# Fitting a nanobody to a helix-and-loop site on a DUF2507 protein

How do you bind a surface where oily side chains sit right beside charged ones? Covering hydrophobic groups pays, but stripping water from a charge is costly unless it finds a partner. That is our problem on a DUF2507 domain-containing protein from Sporosarcina. Every structure and outcome here is a prediction, with no experiment behind it.

Our target: MAHDSTTEPTRFGYELLRDHVIPGILGKHEEDILYWAGKDIARKFPLYSIDEIPEFFKEAGWGKLVISSTGKEETDYLLTERIISPATRESVRLESGFLAQQYQIANGCLTECYGSRNEETGEMILQVRWDETYEIDN

Our starting nanobody: QVQLAESGGGLVQPGGSLRLSCSASGGVSGINIMGWYRQAPGKQRELVASIGMGADRDTNYADSVKGRFTISRDNVEKRVYLEMNNLKPEDTAVYYCNAVKFSKDYWGQGTQVTVSS

Computed backbone of the complex, before any changes:
Amino acid sequence: MAHDSTTEPTRFGYELLRDHVIPGILGKHEEDILYWAGKDIARKFPLYSIDEIPEFFKEAGWGKLVISSTGKEETDYLLTERIISPATRESVRLESGFLAQQYQIANGCLTECYGSRNEETGEMILQVRWDETYEIDN
Amino acid sequence: QVQLAESGGGLVQPGGSLRLSCSASGGVSGINIMGWYRQAPGKQRELVASIGMGADRDTNYADSVKGRFTISRDNVEKRVYLEMNNLKPEDTAVYYCNAVKFSKDYWGQGTQVTVSS
């Protein structure tokens, strides 16, 4: 990164770190470690409201996040416009950990998030689920 | 948009103490670092101290102020403080509160600190 430059980081630099360096270091533990890392990021960058999560996704280059459905103990998101190349993994464990932790902080309940792809549309879905009977005293 | 307000500056004799305060408002969610910079006439703005706003509260100090200045925060009131002890004439500057949100810097208007006999 140039010291006094106004140049933006490159897409290649992002892909090098995210898609090559990180997976190469983490190996078979990548999915679990990234999930934990996403939770750690959420603790470092606290948001006051879950409504602010889409802006964080945009600023982090994670894509466009839009609510697709809500329920008593669940919220589903569509994730589009991701910065990925054809060789990039489709994993969303980092993003899922961040979502889970932000919801757990906001709701005070044990929360998890799962990623899957809609086979008909190809869209990535992030499914946030919490358990109102399992309170977390944070 | 993030807004920062400083207070606590003033005139003090060498060896004296001052406590600066900074409050943040207006879109403060996502601020991960706050701190203090200073700028003396004819010089570049320089870091004095910074503190993490997340769980870890990591602090960083310029070498010239280590042991004399202490940064702290109050998350309930969204404030940061700079306790300045054993002040020296070379500490004379305008002190600016800084916040970092999404890797962008935000600045207060500054508060004057003058150390002279």

Numbering is sequential along each chain, rather than by antibody convention. On the target, a loop from F45 to S49 lies between helical stretches, one carrying R43 and K44, the other F56 and the acidic E52, E55 and E59. Each design mutates the baseline, the best binder so far, and is compared with it.

## CDR1 and CDR2 along the target's loop

We begin with S to G at position 29 and D to N at position 56. The binder's S29, in CDR1, rests on target L47 and Y48 and hydrogen-bonds to E52 and the Y48 backbone; its D56, in CDR2, grazes target K44. In the model, the pair appears to leave binding about the same, so the baseline stays. Glycine keeps only a backbone hydrogen bond to E52, and N56 has no steady partner. A new salt bridge from binder K101 to target E55 may offset the losses.

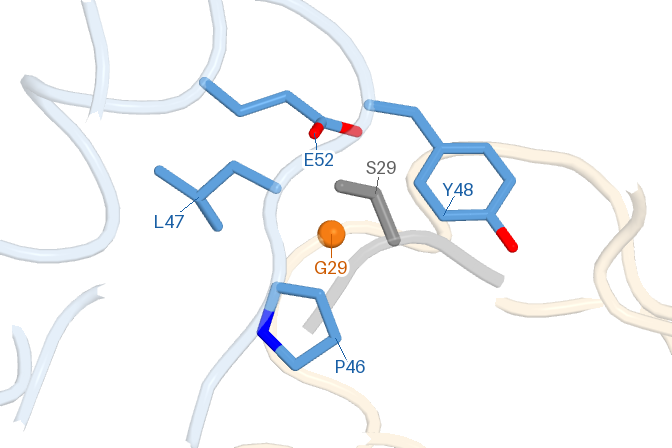
S to G at position 29, with the old side chain gray, the new orange, and target P46, L47, Y48 and E52 blue. Here and below, any dashes link polar atoms that lie close in one sampled model; a bond that most other predictions lack is treated as absent in the text.

Next come G to I at position 30 and A to W at position 55. The binder's G30 makes a backbone-to-backbone hydrogen bond with target P46, while A55 brushes target R43. The predicted verdict is destabilizing. No reliable pose emerges, and either larger side chain could be responsible.

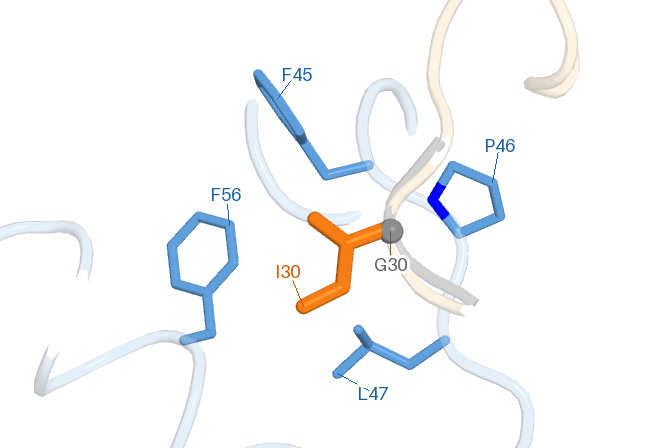
G to I at position 30, near target F45, P46, L47 and F56.

Now take G to Q at position 54, a CDR2 glycine that skims target R43 and K44. This binder is predicted to hold the target less firmly. Its placement is uncertain; perhaps the loop needs glycine's flexibility or small size.

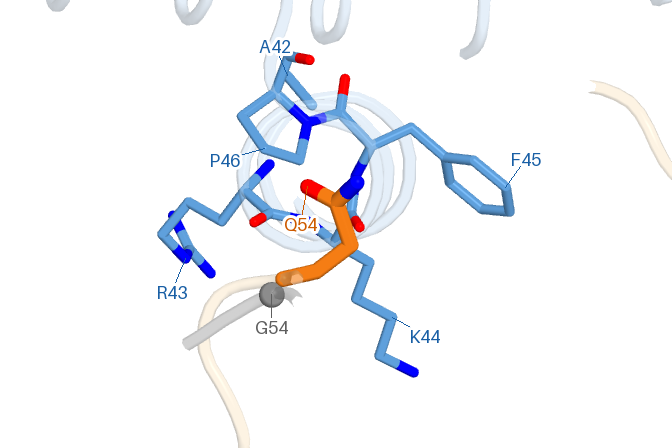
G to Q at position 54, laid onto the baseline's pose beside target R43, K44 and F45.

With N to P at position 32, we replace a CDR1 residue that leans on target F45. The modeled grip is worse, and no dependable pose results. Proline restricts the backbone and removes its amide hydrogen, which could distort the loop.

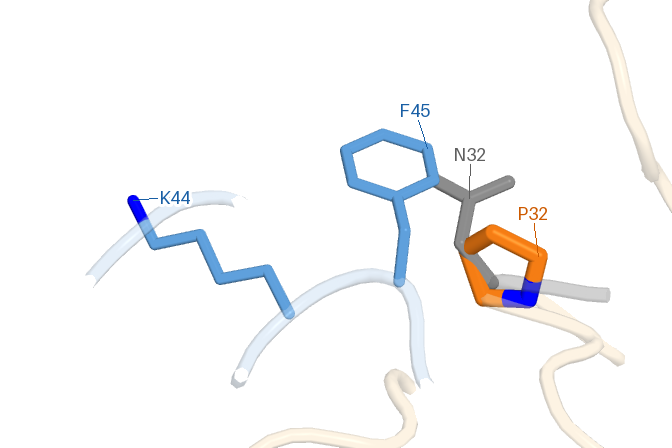
N to P at position 32, laid onto the baseline's pose beside target K44 and F45.

Another design combines G to K at position 27, A to E at position 55 and R to S at position 57. Of the original residues, only A55 reaches the target, lightly, at R43. Predicted affinity falls below the baseline's. With no trustworthy pose, contacts cannot tell us why.

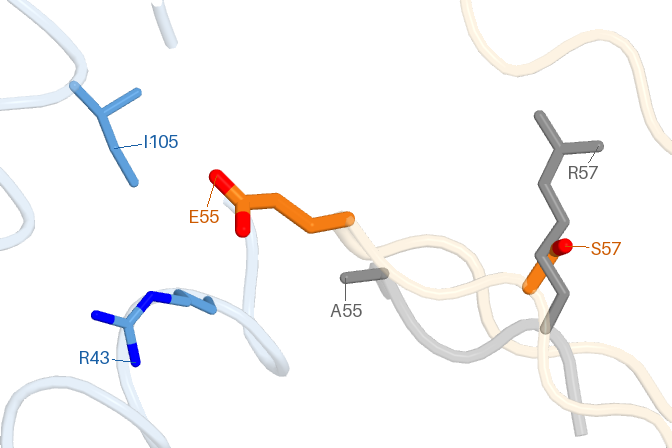
A to E at position 55 and R to S at position 57, with target R43 and I105.

We return to the glycine skimming target R43 and K44, with G to K at position 54. The computed interaction is weaker than the baseline's, and the pose is unresolved. Charge repulsion is conceivable, but neutral glutamine also loses, so giving up glycine is the simpler explanation.

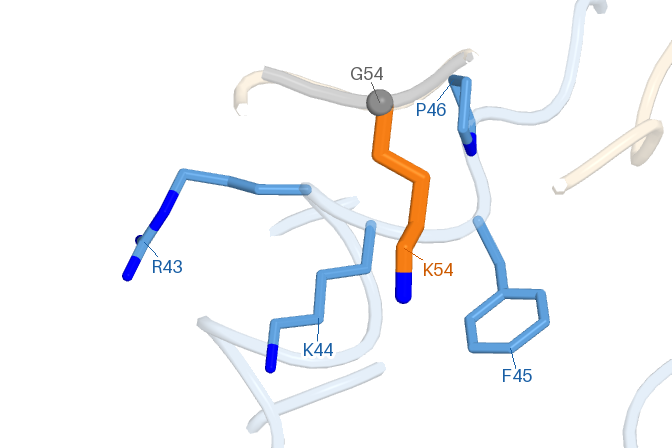
G to K at position 54, laid onto the baseline's pose beside target R43, K44 and P46.

Consider G to Q at position 30 with N to W at position 32, where the old residues meet target P46 and F45, respectively. In the model, these mutations appear to impair binding. The binder finds no convincing placement; a buried polar group or an oversized ring might be the cause.

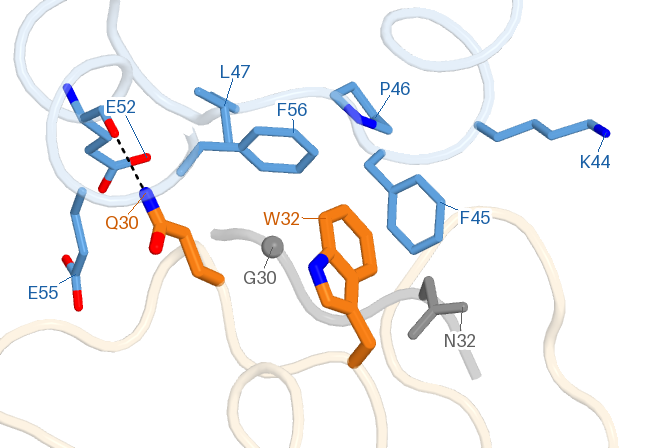
G to Q at position 30 and N to W at position 32, near target F45, P46, L47 and F56.

Then we have S to N at position 29, changing only the serine that meets target L47, Y48 and E52. The prediction here is destabilizing, without a reliable pose. Since glycine is tolerated in our first design, asparagine may simply be too large.

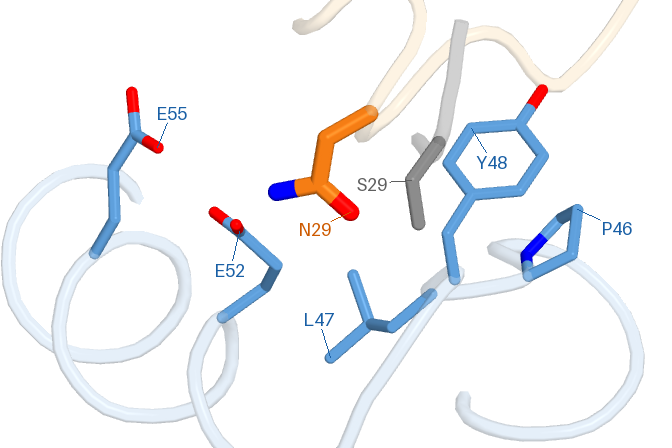
S to N at position 29, near target L47, Y48 and E52.

## CDR1 and CDR3 between loop and helix

Now try G to F at position 30 and I to V at position 33. G30 offers its backbone bond to target P46; I33 has no steady target contact. This binder is predicted to hold the target far more firmly, and it becomes the baseline.

F30 keeps the backbone bond and nestles against target F45, L47, E52, I53, F56 and F98. Binder S29 gains a hydrogen bond to the target's S49 backbone, and binder K101 forms salt bridges with target E52 and E55. V33 stays off the interface. The likely explanation is a ring filling a largely hydrophobic pocket, although this design changes two things at once.

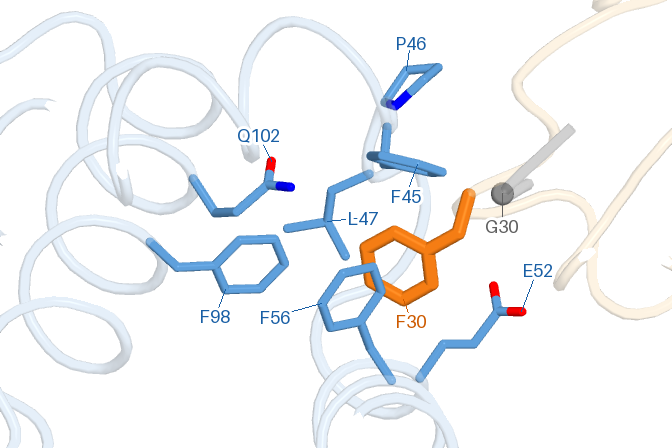
G to F at position 30, among target F45, L47, F56 and F98.

From here we make F to G at position 30 and G to S at position 52, exchanging the pocket's ring and a CDR2 residue with no steady contact. The modeled grip is far worse. G30 only grazes target F45, P46 and L47, binder S52 finds no partner, and the K101 salt bridges vanish. V33 is still present, which points toward the ring as the source of the earlier gain.

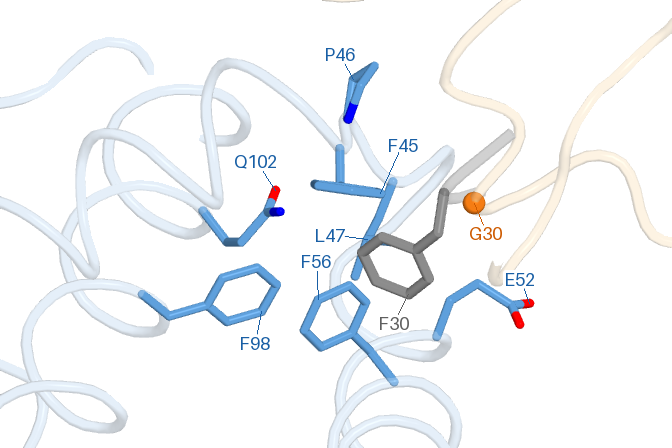
F to G at position 30, with target F45, L47, F56 and F98.

Next, S to G at position 29 accompanies F to I at position 30. The serine hydrogen-bonds to target E52 and the Y48 and S49 backbone, beside the buried ring. Predicted affinity drops far below the baseline's, and the pose is uncertain. Isoleucine is hydrophobic, but its branched shape may fit poorly, and losing the serine could add to the cost.

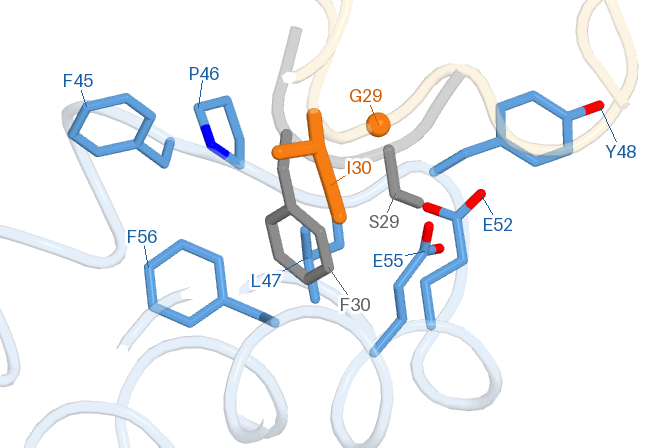
F to I at position 30 and S to G at position 29, near target F45, L47, Y48 and E52.

We then pair F to A at position 30 with F to W at position 102. The first ring occupies the pocket; the second, in CDR3, lies against target E55, F56 and E59. The computed interaction is much weaker than the baseline's, with no settled pose. Alanine presumably leaves the pocket empty, so we cannot judge tryptophan separately.

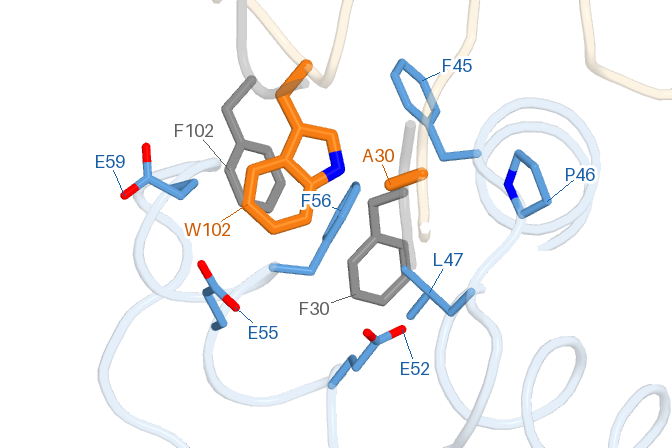
F to A at position 30 and F to W at position 102, near target F45, L47, F56 and E59.

What about F to H at position 30, swapping only the pocket's ring? In the model, this appears to impair binding severely. The pose shifts: H30 touches target L47, E52 and F56 and hydrogen-bonds to target E55, but no longer reaches F45, I53 or F98. Binder S29 loses its bonds to the target backbone, and binder D56 approaches the like-charged target D40. This mutation isolates the importance of F30, and suggests that a smaller, polar ring cannot do its job.

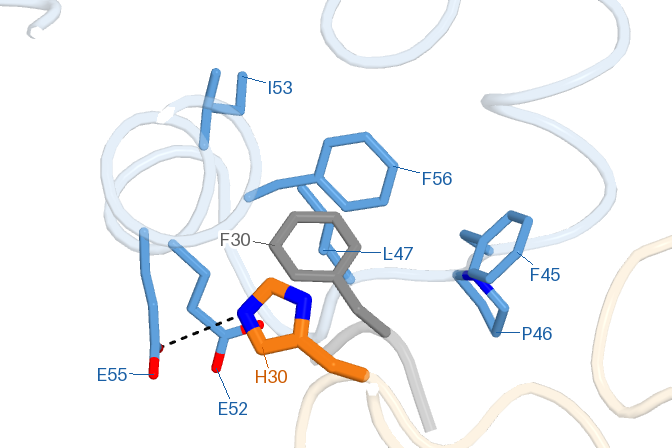
F to H at position 30, among target F45, L47, E52, E55 and F56.

Take F to I at position 30 with N to V at position 32, both replacing residues that contact target F45. The predicted verdict is strongly destabilizing, and no credible pose appears. Every design containing I30 has lost ground, consistent with a shape mismatch, though each carries another mutation.

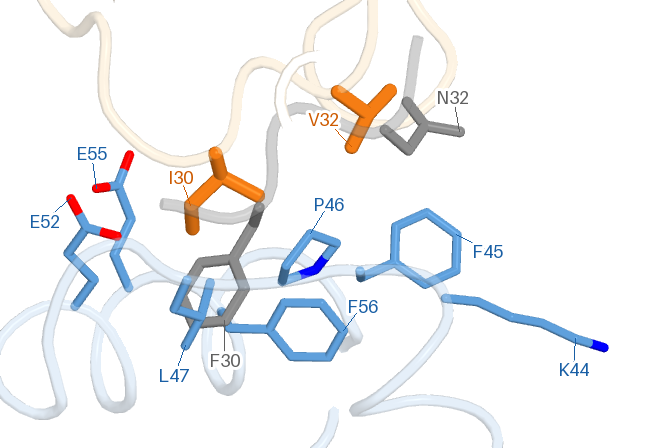
F to I at position 30 and N to V at position 32, near target K44, F45, L47 and F56.

## Around the target's charged residues

We move to G to A at position 27 and S to I at position 29. The binder's G27 brushes target E52, while S29 hydrogen-bonds to E52 and the target loop. This binder is predicted to hold the target far less firmly, and its placement is unclear. Isoleucine lacks the hydroxyl and, like asparagine, may crowd the spot; alanine's share is unknown.

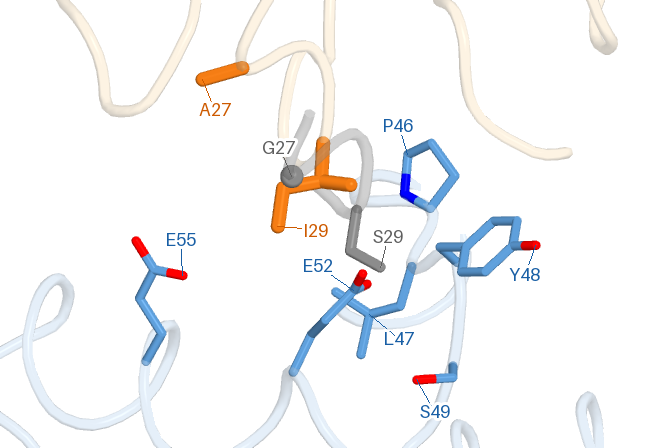
S to I at position 29 and G to A at position 27, near target L47, Y48, S49 and E52.

Now comes G to K at position 27 alone, again replacing the glycine beside target E52. The modeled grip is better, and this becomes the baseline. K27 only lightly touches target E52 and E55, so general attraction to the acidic surface is a likelier reason than a fixed salt bridge.

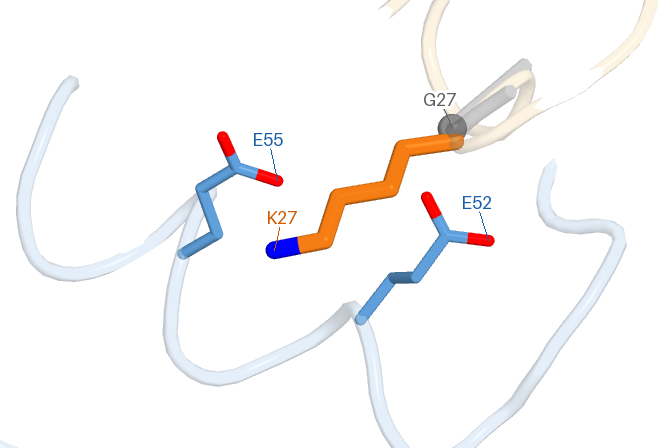
G to K at position 27, beside target E52 and E55.

To this we add A to E at position 55, R to S at position 57 and F to L at position 102. Binder A55 now shares a backbone hydrogen bond with target R43, R57 has no steady contact, and F102 lies on target E55, F56 and E59. Predicted affinity improves over the baseline, and we keep all three.

The binder's E55 retains the backbone bond and adds packing against R43, plausibly helped by opposite charge. S57 stays clear, L102 covers the same residues as phenylalanine, and K27 settles against target E52. No mutation can claim the gain alone. Notice that K27, E55 and S57 together lowered predicted binding in the starting design; perhaps they help only once F30 anchors the pose.

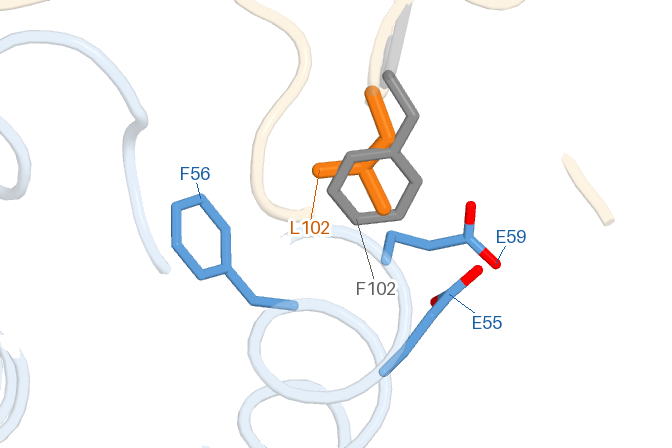
F to L at position 102, against target E55, F56 and E59.

## What the site asks of a binder

That last design is the best overall, with a confidently modeled interface and far better predicted binding than the start. It carries K27, F30, V33, E55, S57 and L102.

Its sequence: QVQLAESGGGLVQPGGSLRLSCSASGKVSFINVMGWYRQAPGKQRELVASIGMGEDSDTNYADSVKGRFTISRDNVEKRVYLEMNNLKPEDTAVYYCNAVKLSKDYWGQGTQVTVSS

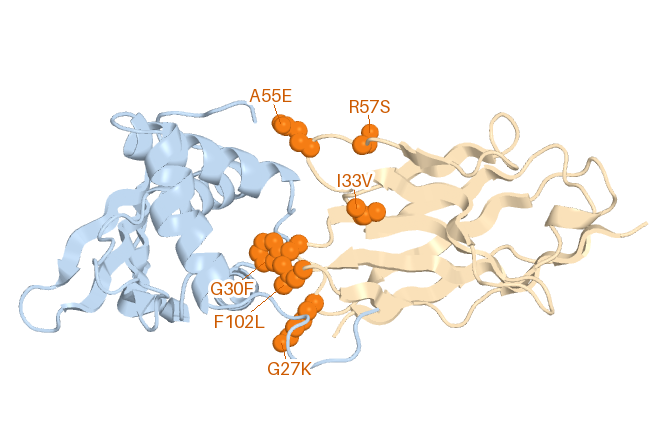
The whole final complex, with the target pale blue, the binder pale orange and the changed side chains as orange spheres.

Above all, the predictions favor phenylalanine at binder position 30, filling the pocket lined by target F45, L47, I53, F56 and F98 while its backbone bonds to P46. Beside it, they favor a small serine at 29, hydrogen-bonding to the target's loop and E52. Binder V28 and K78 rest on target Y48, and binder N32 on F45.

Around that core, they favor lysines at binder positions 27 and 101, facing target E52 and E55. Leucine or phenylalanine serves at 102 against target F56, and glutamate at 55 is accommodated beside target R43.

They argue against smaller, branched or polar replacements for F30, larger residues at 29, proline at 32, and glutamine or lysine in place of G54. The modeled lesson is to fill the hydrophobic pocket first, then match the charges around it.